# A minibinder against PriC, side chain by side chain

The target is the primosomal replication protein PriC from Actinobacillus.

Target sequence: MYQNHTALLTQLAQAIEQLKANYRAQARQIVYAKFDPMVFSENFQPVDFYLKELDYSLAQLSQLNDQNLAQTIFLTEKLLAQCTALSDALAKSEPQENRYSHSTQPKLSLREQRKAELDKLPPRERLEKYYDALKALNDKLNEQKDLLAQAQSDMEQLRYRNLIEQTRARRQRCLEAIEILEEYLAFKDAQE

Starting binder: DSEEEIREEYYKLLILLILALIRKLLKSKNPNDFPILQIEIRRMRKEMKKMYKEMEKKKKKKKK

Co-folded model of the target and the binder:
């Protein structure tokens, strides 16, 4: 059974090295997230800080032998929690689709360009872009509510209710991004 | 099966789930692959939960 332990750890090491290579260009970008202290030791650190903590967890796991299955499981559960938290934090780095139109026809897909540009901005400028996005989402909700009130058929009513729920979800994610950036800016001010 | 065998399978499932999450992170720049990988991750989390409950039941049977 434990003959596979070394093979599994080799696969993990290779996967973490691939992850570090994939994020090399973004290594110094701040992860705008707060973590459970039992999962990561610090908040608001660069991507490479958290990738190094994954390396440390793997190193601890690699020091264990097949006599310590309970501790091996505990450290593996910790590494799983770290990967889960980091995946969630990196997935939430962008606001949602801001594609709004009076009809449902998409005009342009600029999602990837906007995400890349937002990730490059200083935190205060990013916060201003999120405030602008929040205002646009509020306006979109009001327009969608007006369209729902004017809807004549059950099909139109269902369509607009679904659009409202999608826009509310985007608004909520935007609010969460604002809150985290505001906390980060307060954290930086306290360091002084 | 024995408690030790279930714990070893649980450990293997944890590793496979970590590998799946890293693959998700590597594919974050190719969002078309997300739905398939997300379904696999959900399935593995359900299986992990099931195995954890089975391990808890076997511990209680061995207690006096």
């Amino acid at each position: 059974m434990y003959q596979n332990h070394t093979a599994l750890l080799t696969q993990l090491a290779q996967a973490i090295e691939q992850l570090k290579a994939n994020y090399r260009a973004q290594a110094r970008q701040i992860v705008y997230a707060k973590f459970d202290p039992m999962v990561f030791s610090e908040n608001f650190q660069p991507v490479d800080f958290y990738l190094k903590e994954l390396d440390y967890s793997l190193a601890q796991l690699s020091q264990l032998n097949d006599q310590n299955l309970a501790q091996t499981i505990f450290l593996t559960e910790k590494l799983l929690a770290q990967c889960t938290a980091l995946s969630d934090a990196l997935a939430k780095s962008e606001p949602q689709e801001n594609r709004y139109s009076h009809s449902t026809q998409p005009k342009l897909s600029l999602r990837e360009q906007r995400k890349a540009e937002l990730d490059k901005l200083p935190p205060r400028e990013r916060l201003e872009k999120y405030y602008d996005a929040l205002k646009a989402l509020n306006d979109k909700l009001n327009e969608q509510k007006d369209l729902l009130a004017q809807a004549q058929s059950d099909m139109e009513q269902l369509r607009y209710r679904n659009l409202i729920e999608q826009t509310r979800a985007r608004r909520q994610r935007c609010l969460e991004a604002i809150e985290i950036l505001e906390e980060y800016l307060a954290f930086k001010d306290a360091q002084e | 099966d024995s408690e030790e065998e279930i714990r070893e399978e649980y450990y293997k499932l944890l590793i496979l789930l970590i590998l799946a999450l890293i693959r998700k992170l590597l594919k974050s720049k190719n969002p078309n692959d997300f739905p398939i990988l997300q379904i696999e991750i959900r399935r593995m989390r359900k299986e992990m939960k099931k195995m954890y409950k089975e391990m808890e039941k076997k511990k209680k049977k061995k207690k006096k």

Every structure and effect on binding described here is a computed prediction, presumably a reasonable guess, and none is measured.

## Along the binder's first helix

What happens when the binder takes Glu8Phe, Tyr11Val, Ile22Tyr and Leu25Tyr together? Its Glu8 lies against target Met1, while Tyr11 hydrogen-bonds to target His5 and touches Thr72 and Thr76. Binder Ile22 meets target Ala15 and Cys83, and binder Leu25 meets target Leu19, Ser87 and Leu90.

The mutant is predicted to bind far worse, with no reliable placement on the target. The new tyrosines may be too bulky, but any of the four replacements could contribute.

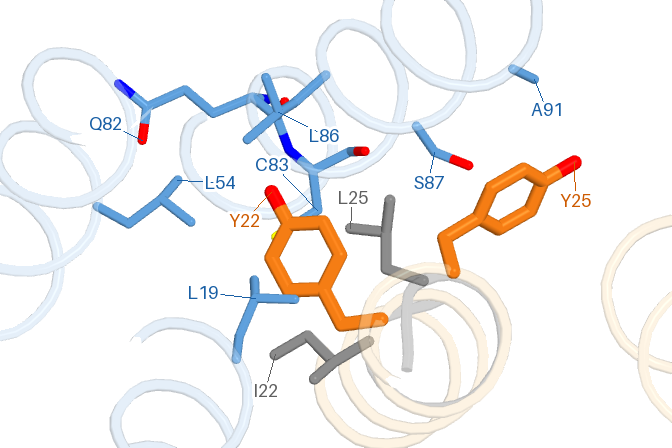
Ile22Tyr and Leu25Tyr are laid onto the parent's pose near target Leu19, Cys83 and Ser87, with old side chains gray, new ones orange and target residues blue. Here and below, any dashes link polar atoms that lie close in one sampled model; the text follows the consensus of the predictions, so the two can differ.

What if binder Ile22, over target Ala15 and Cys83, shrinks instead, through Ile22Ala alone?

The predicted loss is large, and no dependable pose emerges. The isoleucine probably fills a nonpolar space that a methyl group cannot.

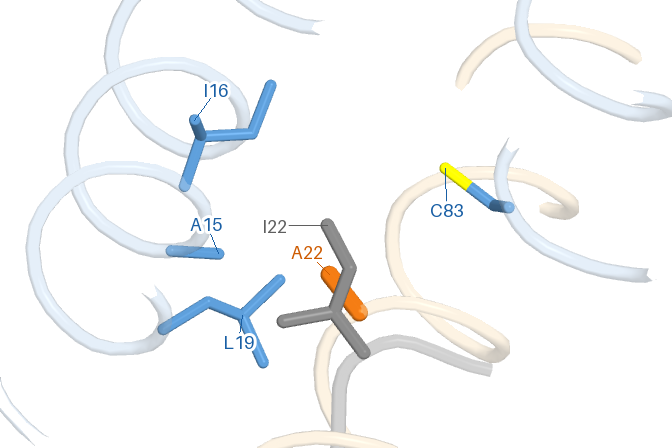
Ile22Ala is shown with target Ala15, Ile16, Leu19 and Cys83.

Binder Leu17 rests on target Leu80. What does an aromatic ring do there, in Leu17Tyr?

Predicted binding hardly changes, so the starting design remains the parent. Tyrosine also rests on Leu80, suggesting that either side chain supplies enough nonpolar surface.

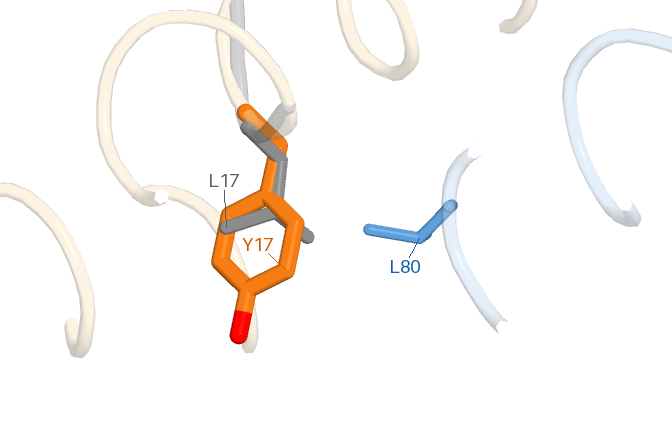
Leu17Tyr is shown beside target Leu80.

## The N-terminal turns and target Leu69

How does Glu8Ile fare, making the binder residue next to target Met1 nonpolar?

It is computed to be about neutral and is not kept. The pose shifts, and Ile8 touches target Met1 and Tyr2. Binder Tyr10, Tyr11 and Leu13 pick up target Phe187, Tyr2 and Tyr184, respectively, so added contacts need not mean better predicted binding.

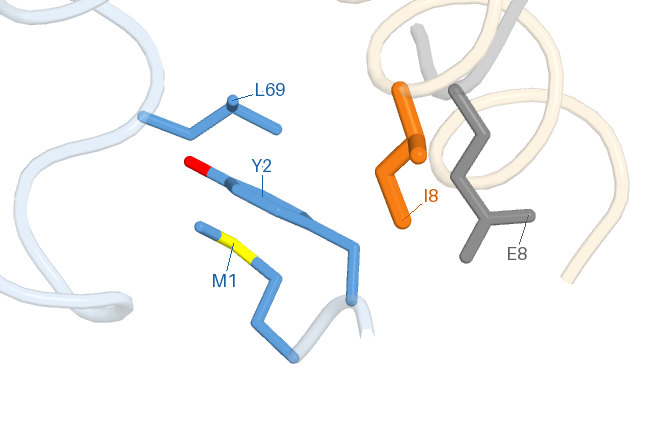
Glu8Ile appears near target Met1, Tyr2 and Leu69, with the old binder laid onto the new pose.

Next door, binder Arg7 leans on target Leu69. What follows from Arg7Met?

This mutant is predicted to bind better and becomes the parent. Met7 keeps Leu69 and adds target Ala70 and Ile73, a nonpolar patch that probably suits a flexible, uncharged side chain better than arginine. Nearby, binder Glu8 leaves target Met1 and takes over the hydrogen bond to target His5 from binder Tyr11.

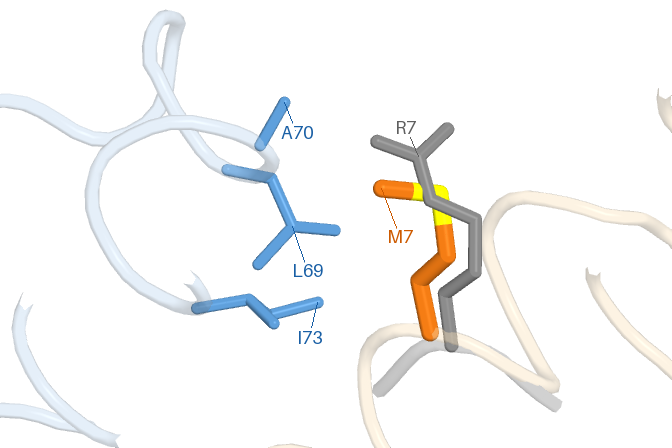
Arg7Met is shown with target Leu69, Ala70 and Ile73.

Binder Glu4 only grazes target Leu69. Does Glu4Ser make a difference?

Computed binding stays level, and the parent stands. Serine also just grazes Leu69, so this position seems to contribute little.

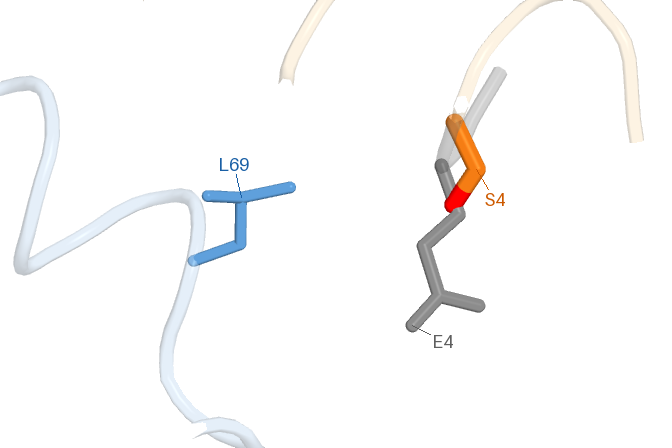
Glu4Ser is shown near target Leu69.

## The nonpolar center and its edges

What about Tyr11Leu, Leu19Gln, Leu25Tyr and Lys29Tyr? Binder Tyr11 contacts target His5, Thr72 and Thr76, and binder Leu19 contacts target Gln11 and Leu12. Binder Leu25 covers the target's own Leu19, Ser87 and Leu90, while Lys29, in a binder loop, has no stable partner.

The set is computed to be unfavorable. Leu11 keeps the old neighbors and adds target Ile73, but Gln19 only skims the surface, Tyr25 retains just Ser87, and Tyr29 stays free. Binder Ile15 and Leu21 also lose target Thr76 and Cys83, respectively. Thinner nonpolar packing is a plausible cause, though no replacement is isolated.

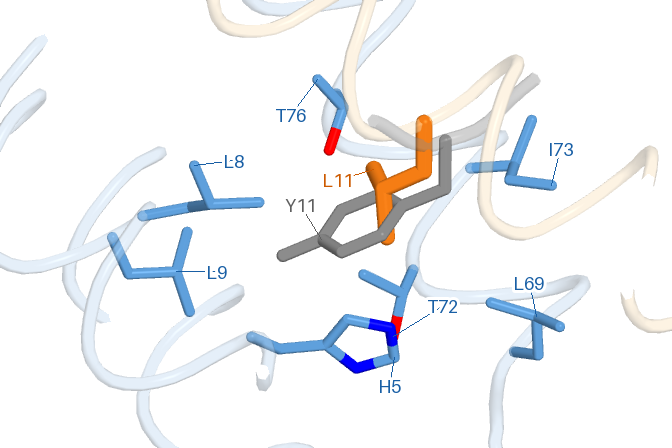
Tyr11Leu is shown among target His5, Thr72, Ile73 and Thr76.

What if side chains stay nonpolar but change shape, with Ile18Trp, Ile22Leu, Leu25Val and Met48Leu? Binder Ile18 sits among target Leu12, Leu79 and Leu80, Ile22 on target Ala15, and Leu25 on target Leu19, Ser87 and Leu90. Met48, in the binder's second helix, brushes target Leu80.

A large predicted loss follows, with no trustworthy pose. Tryptophan may overfill its site, although the other replacements could matter as much. Nonpolar character alone appears insufficient.

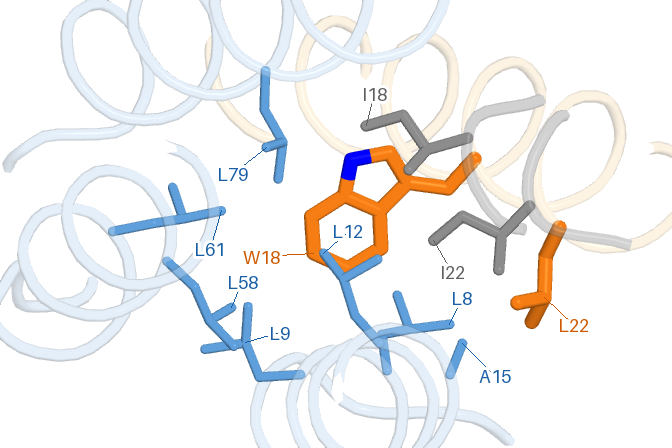
Ile18Trp and Ile22Leu are laid onto the parent's pose near target Leu12, Ala15 and Leu79.

What does removing a single carbon do, with Ile22Val at the binder's contact with target Ala15?

The mutant is predicted to bind worse. Val22 touches target Ala15 and Leu19 in a shifted pose. Binder Ile15 trades target Thr76 for Leu9, binder Lys12 reaches target His5, and binder Arg23 hydrogen-bonds to target Gln11. Together with the larger predicted loss for alanine, this suggests that the site needs isoleucine's full volume.

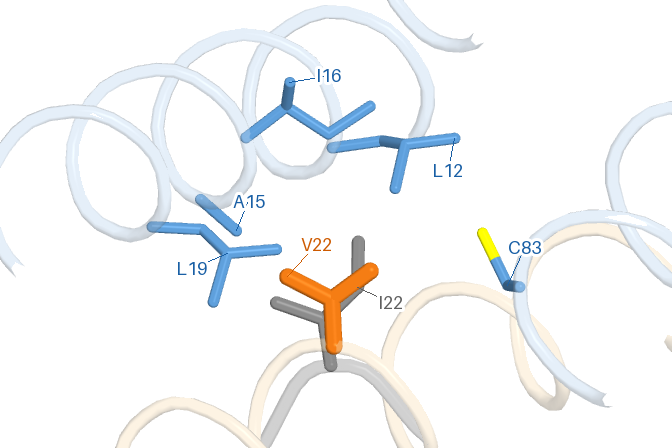
Ile22Val is shown with target Leu12, Ala15, Leu19 and Cys83.

How do Leu14Tyr, Leu21Met, Lys24Tyr and Leu26Gln fare together? Binder Leu14 lies on target Thr76 and Glu77, and Leu21 on target Cys83 and Thr84. Binder Lys24 scarcely reaches target Ser87, while Leu26 meets target Gln18, Leu19 and Asn22.

They are computed to be strongly unfavorable, leaving the binder's placement uncertain. Changing three packed leucines at once may spoil the fit, but there are no reliable contacts to confirm it.

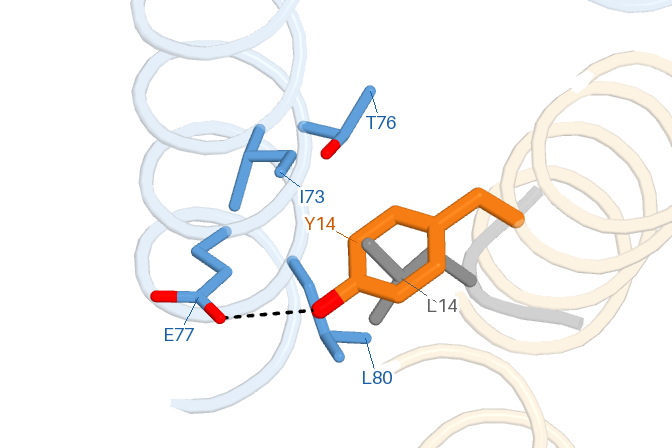
Leu14Tyr is shown with target Ile73, Thr76, Glu77 and Leu80.

What comes of Lys12Tyr, Leu17Phe, Ile22Leu and Arg45Asn? In the parent, Lys12 lightly touches target Gln3 and Leu8, Leu17 meets target Leu80, Ile22 meets target Ala15, and Arg45 hydrogen-bonds to target Thr84.

Predicted binding falls sharply. In a shifted pose, Tyr12 lies against target His5 and Leu8, and Leu22 against target Ala15 and Cys83, but Phe17 and Asn45 hold no lasting contact. Binder Glu8 loses its bond to target His5, and Leu26 leaves target Asn22, though binder Arg23 gains a bond to target Gln11. The lost contacts presumably outweigh the new ones.

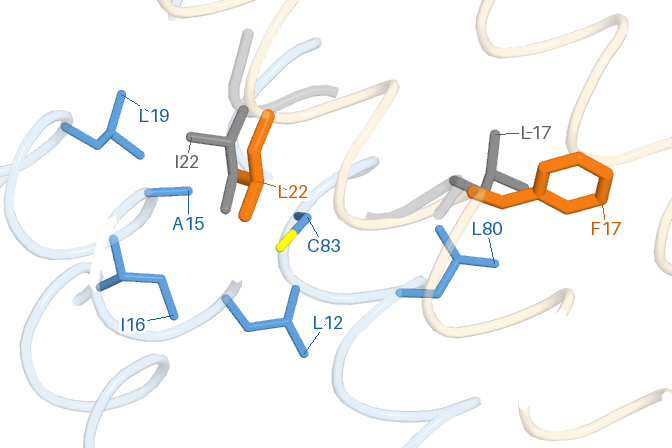
Ile22Leu and Leu17Phe are shown with target Ala15, Leu80 and Cys83.

And Glu4His, Glu8Pro, Leu14Val and Ile15Arg? Binder Glu4 grazes target Leu69, which binder Glu8 touches while bonding to target His5. Binder Leu14 covers target Thr76 and Glu77, and Ile15 covers target Leu8 and Thr76.

This mutant is predicted to bind far worse and cannot be placed with confidence. Proline can disrupt a helix, and arginine brings charge to a largely nonpolar contact, so either might be responsible.

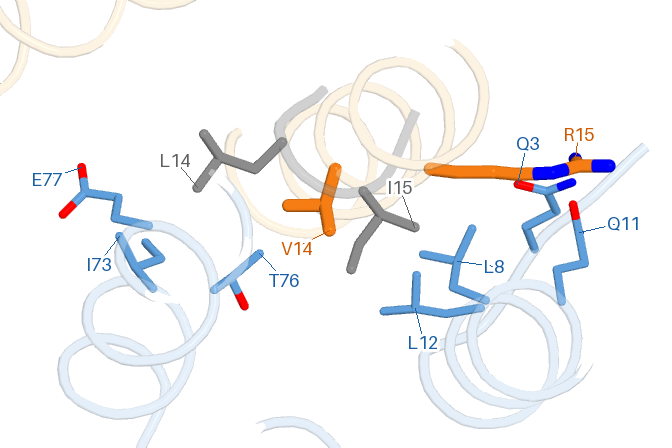
Ile15Arg and Leu14Val are laid onto the parent's pose near target Leu8, Thr76 and Glu77.

Where do Met7Leu, Leu14Met, Ile18Val and Lys29Glu lead? The parent's Met7 spans target Leu69, Ala70 and Ile73, its Leu14 target Thr76 and Glu77, and its Ile18 target Leu12, Leu79 and Leu80. Its Lys29 has no regular partner.

The result is a large predicted loss. Leu7 retains only Leu69, and binder Arg45 loses its bond to target Thr84. Yet Met14 adds target Ile73, Val18 adds target Cys83, and binder Lys27 forms a salt bridge with target Glu94, while Glu29 stays free. Reduced coverage at position 7 may matter, but the contacts do not explain so large a drop.

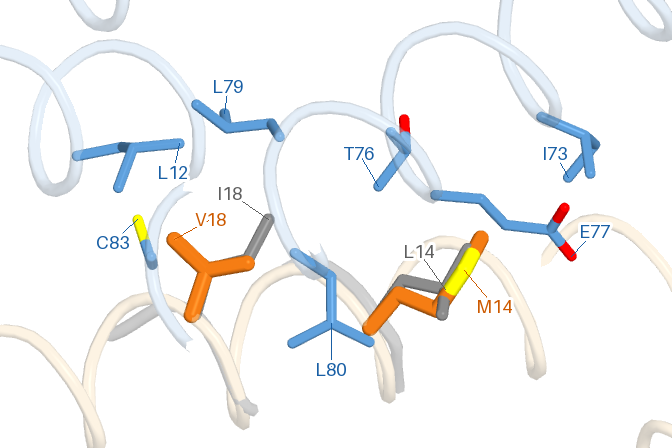
Ile18Val and Leu14Met are shown with target Leu12, Ile73, Thr76, Leu79 and Leu80.

## Around target His5, Leu8 and Leu80

Binder Glu8 bonds to target His5 and touches Leu69. What does the shorter, uncharged side chain of Glu8Asn do?

Predicted binding is essentially unchanged, and the parent stays. Asn8 touches target Met1, binder Tyr11 exchanges packing against His5 for a hydrogen bond, and binder Ile15 gains target Leu12. These adjustments may offset the lost bond.

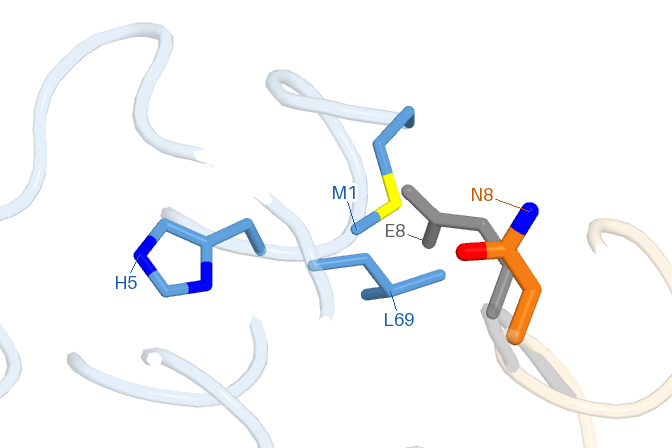
Glu8Asn is shown with target Met1, His5 and Leu69.

What happens with Leu17Glu, where the binder's leucine rests on target Leu80?

It is computed to be highly unfavorable. The binder adopts a different pose, in which Glu17 has no consistent target contact. Since tyrosine is tolerated here, the likely problem is a charge facing nonpolar Leu80.

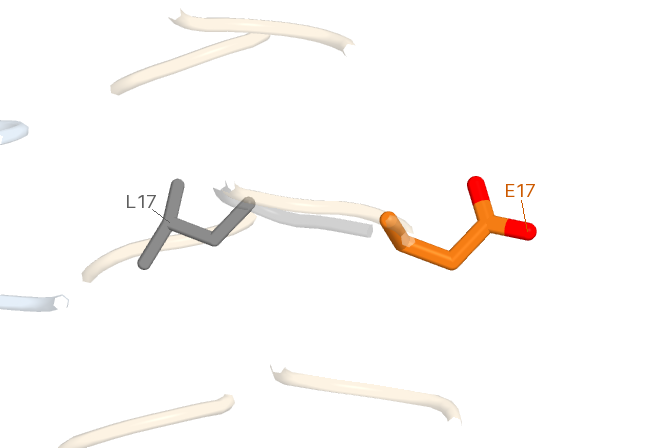
Leu17Glu is shown with the old binder laid onto the new pose and no target residue near enough to draw.

What of Glu3Leu, Glu8Asn, Leu14Ala and Tyr52Lys together? Binder Glu3 has no stable partner, Glu8 engages target His5 and Leu69, and Leu14 lies on target Thr76 and Glu77. Tyr52, in the binder's second helix, just brushes that glutamate.

The combination brings a predicted gain and becomes the parent. Lys52 forms a salt bridge with target Glu77, Ala14 only skims Thr76, Asn8 touches Leu69, and Leu3 stays free. Binder Lys12 and Met48 settle against target Leu8 and Leu80, respectively. The small alanine may give lysine room to reach Glu77, but only Glu8Asn has been tried alone, without effect, so no single replacement earns the credit.

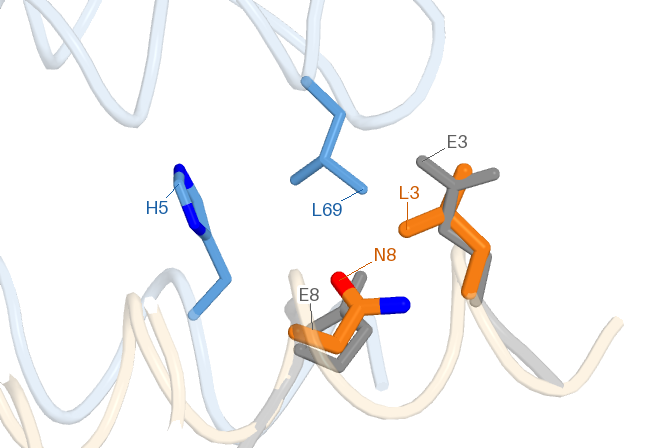
Glu8Asn and Glu3Leu are shown with target His5 and Leu69.

How does this parent respond to Lys12Ile, Ile15Leu, Leu21Asp and Asn30Ile? Its Lys12 and Ile15 both touch target Leu8, its Leu21 sits on target Cys83 and Thr84, and its loop residue Asn30 has no lasting contact.

The mutant is predicted to bind far worse, without a credible pose. Burying aspartate's charge in place of Leu21 is a reasonable suspect, though it is not tested separately.

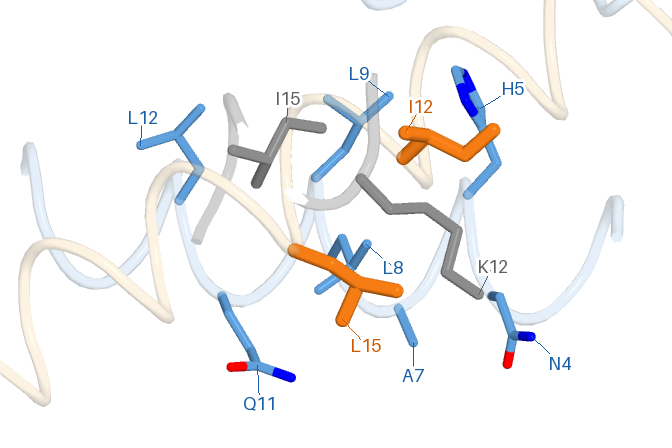
Ile15Leu and Lys12Ile are laid onto the parent's pose near target His5, Leu8 and Leu12.

## The whole interface

The best design carries Arg7Met together with Glu3Leu, Glu8Asn, Leu14Ala and Tyr52Lys. It is predicted to bind far better than the start, with a confidently modelled interface.

Final binder: DSLEEIMNEYYKLAILLILALIRKLLKSKNPNDFPILQIEIRRMRKEMKKMKKEMEKKKKKKKK

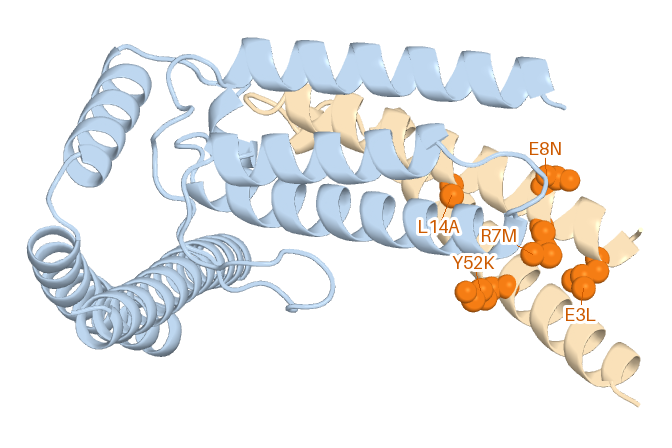
The final complex is shown with the target pale blue, the binder pale orange and the side chains that differ from the start as orange spheres.

So what does PriC want from a binder? The predictions favor a helix with a closely fitting nonpolar face, here Ile15, Ile18, Leu19, Leu21, Ile22, Leu25 and Leu26. The evidence is clearest for isoleucine at 22, since the others change only in groups. Binder position 17 accepts leucine or tyrosine against target Leu80, and position 7 favors methionine over arginine against target Leu69, Ala70 and Ile73.

Polar contacts flank this face. Binder Tyr10, Tyr11 and Arg45 hydrogen-bond to target Glu77, His5 and Thr84, respectively, and binder Lys52 pairs with Glu77 in a design that also has alanine at 14. Binder positions 4 and 8 tolerate the single replacements tried.

The predictions argue against shrinking Ile22 or putting a negative charge at 17. Less directly, they also disfavor bulky rings at 18, 22 and 25, polar or charged groups on the nonpolar face, and proline within the helix.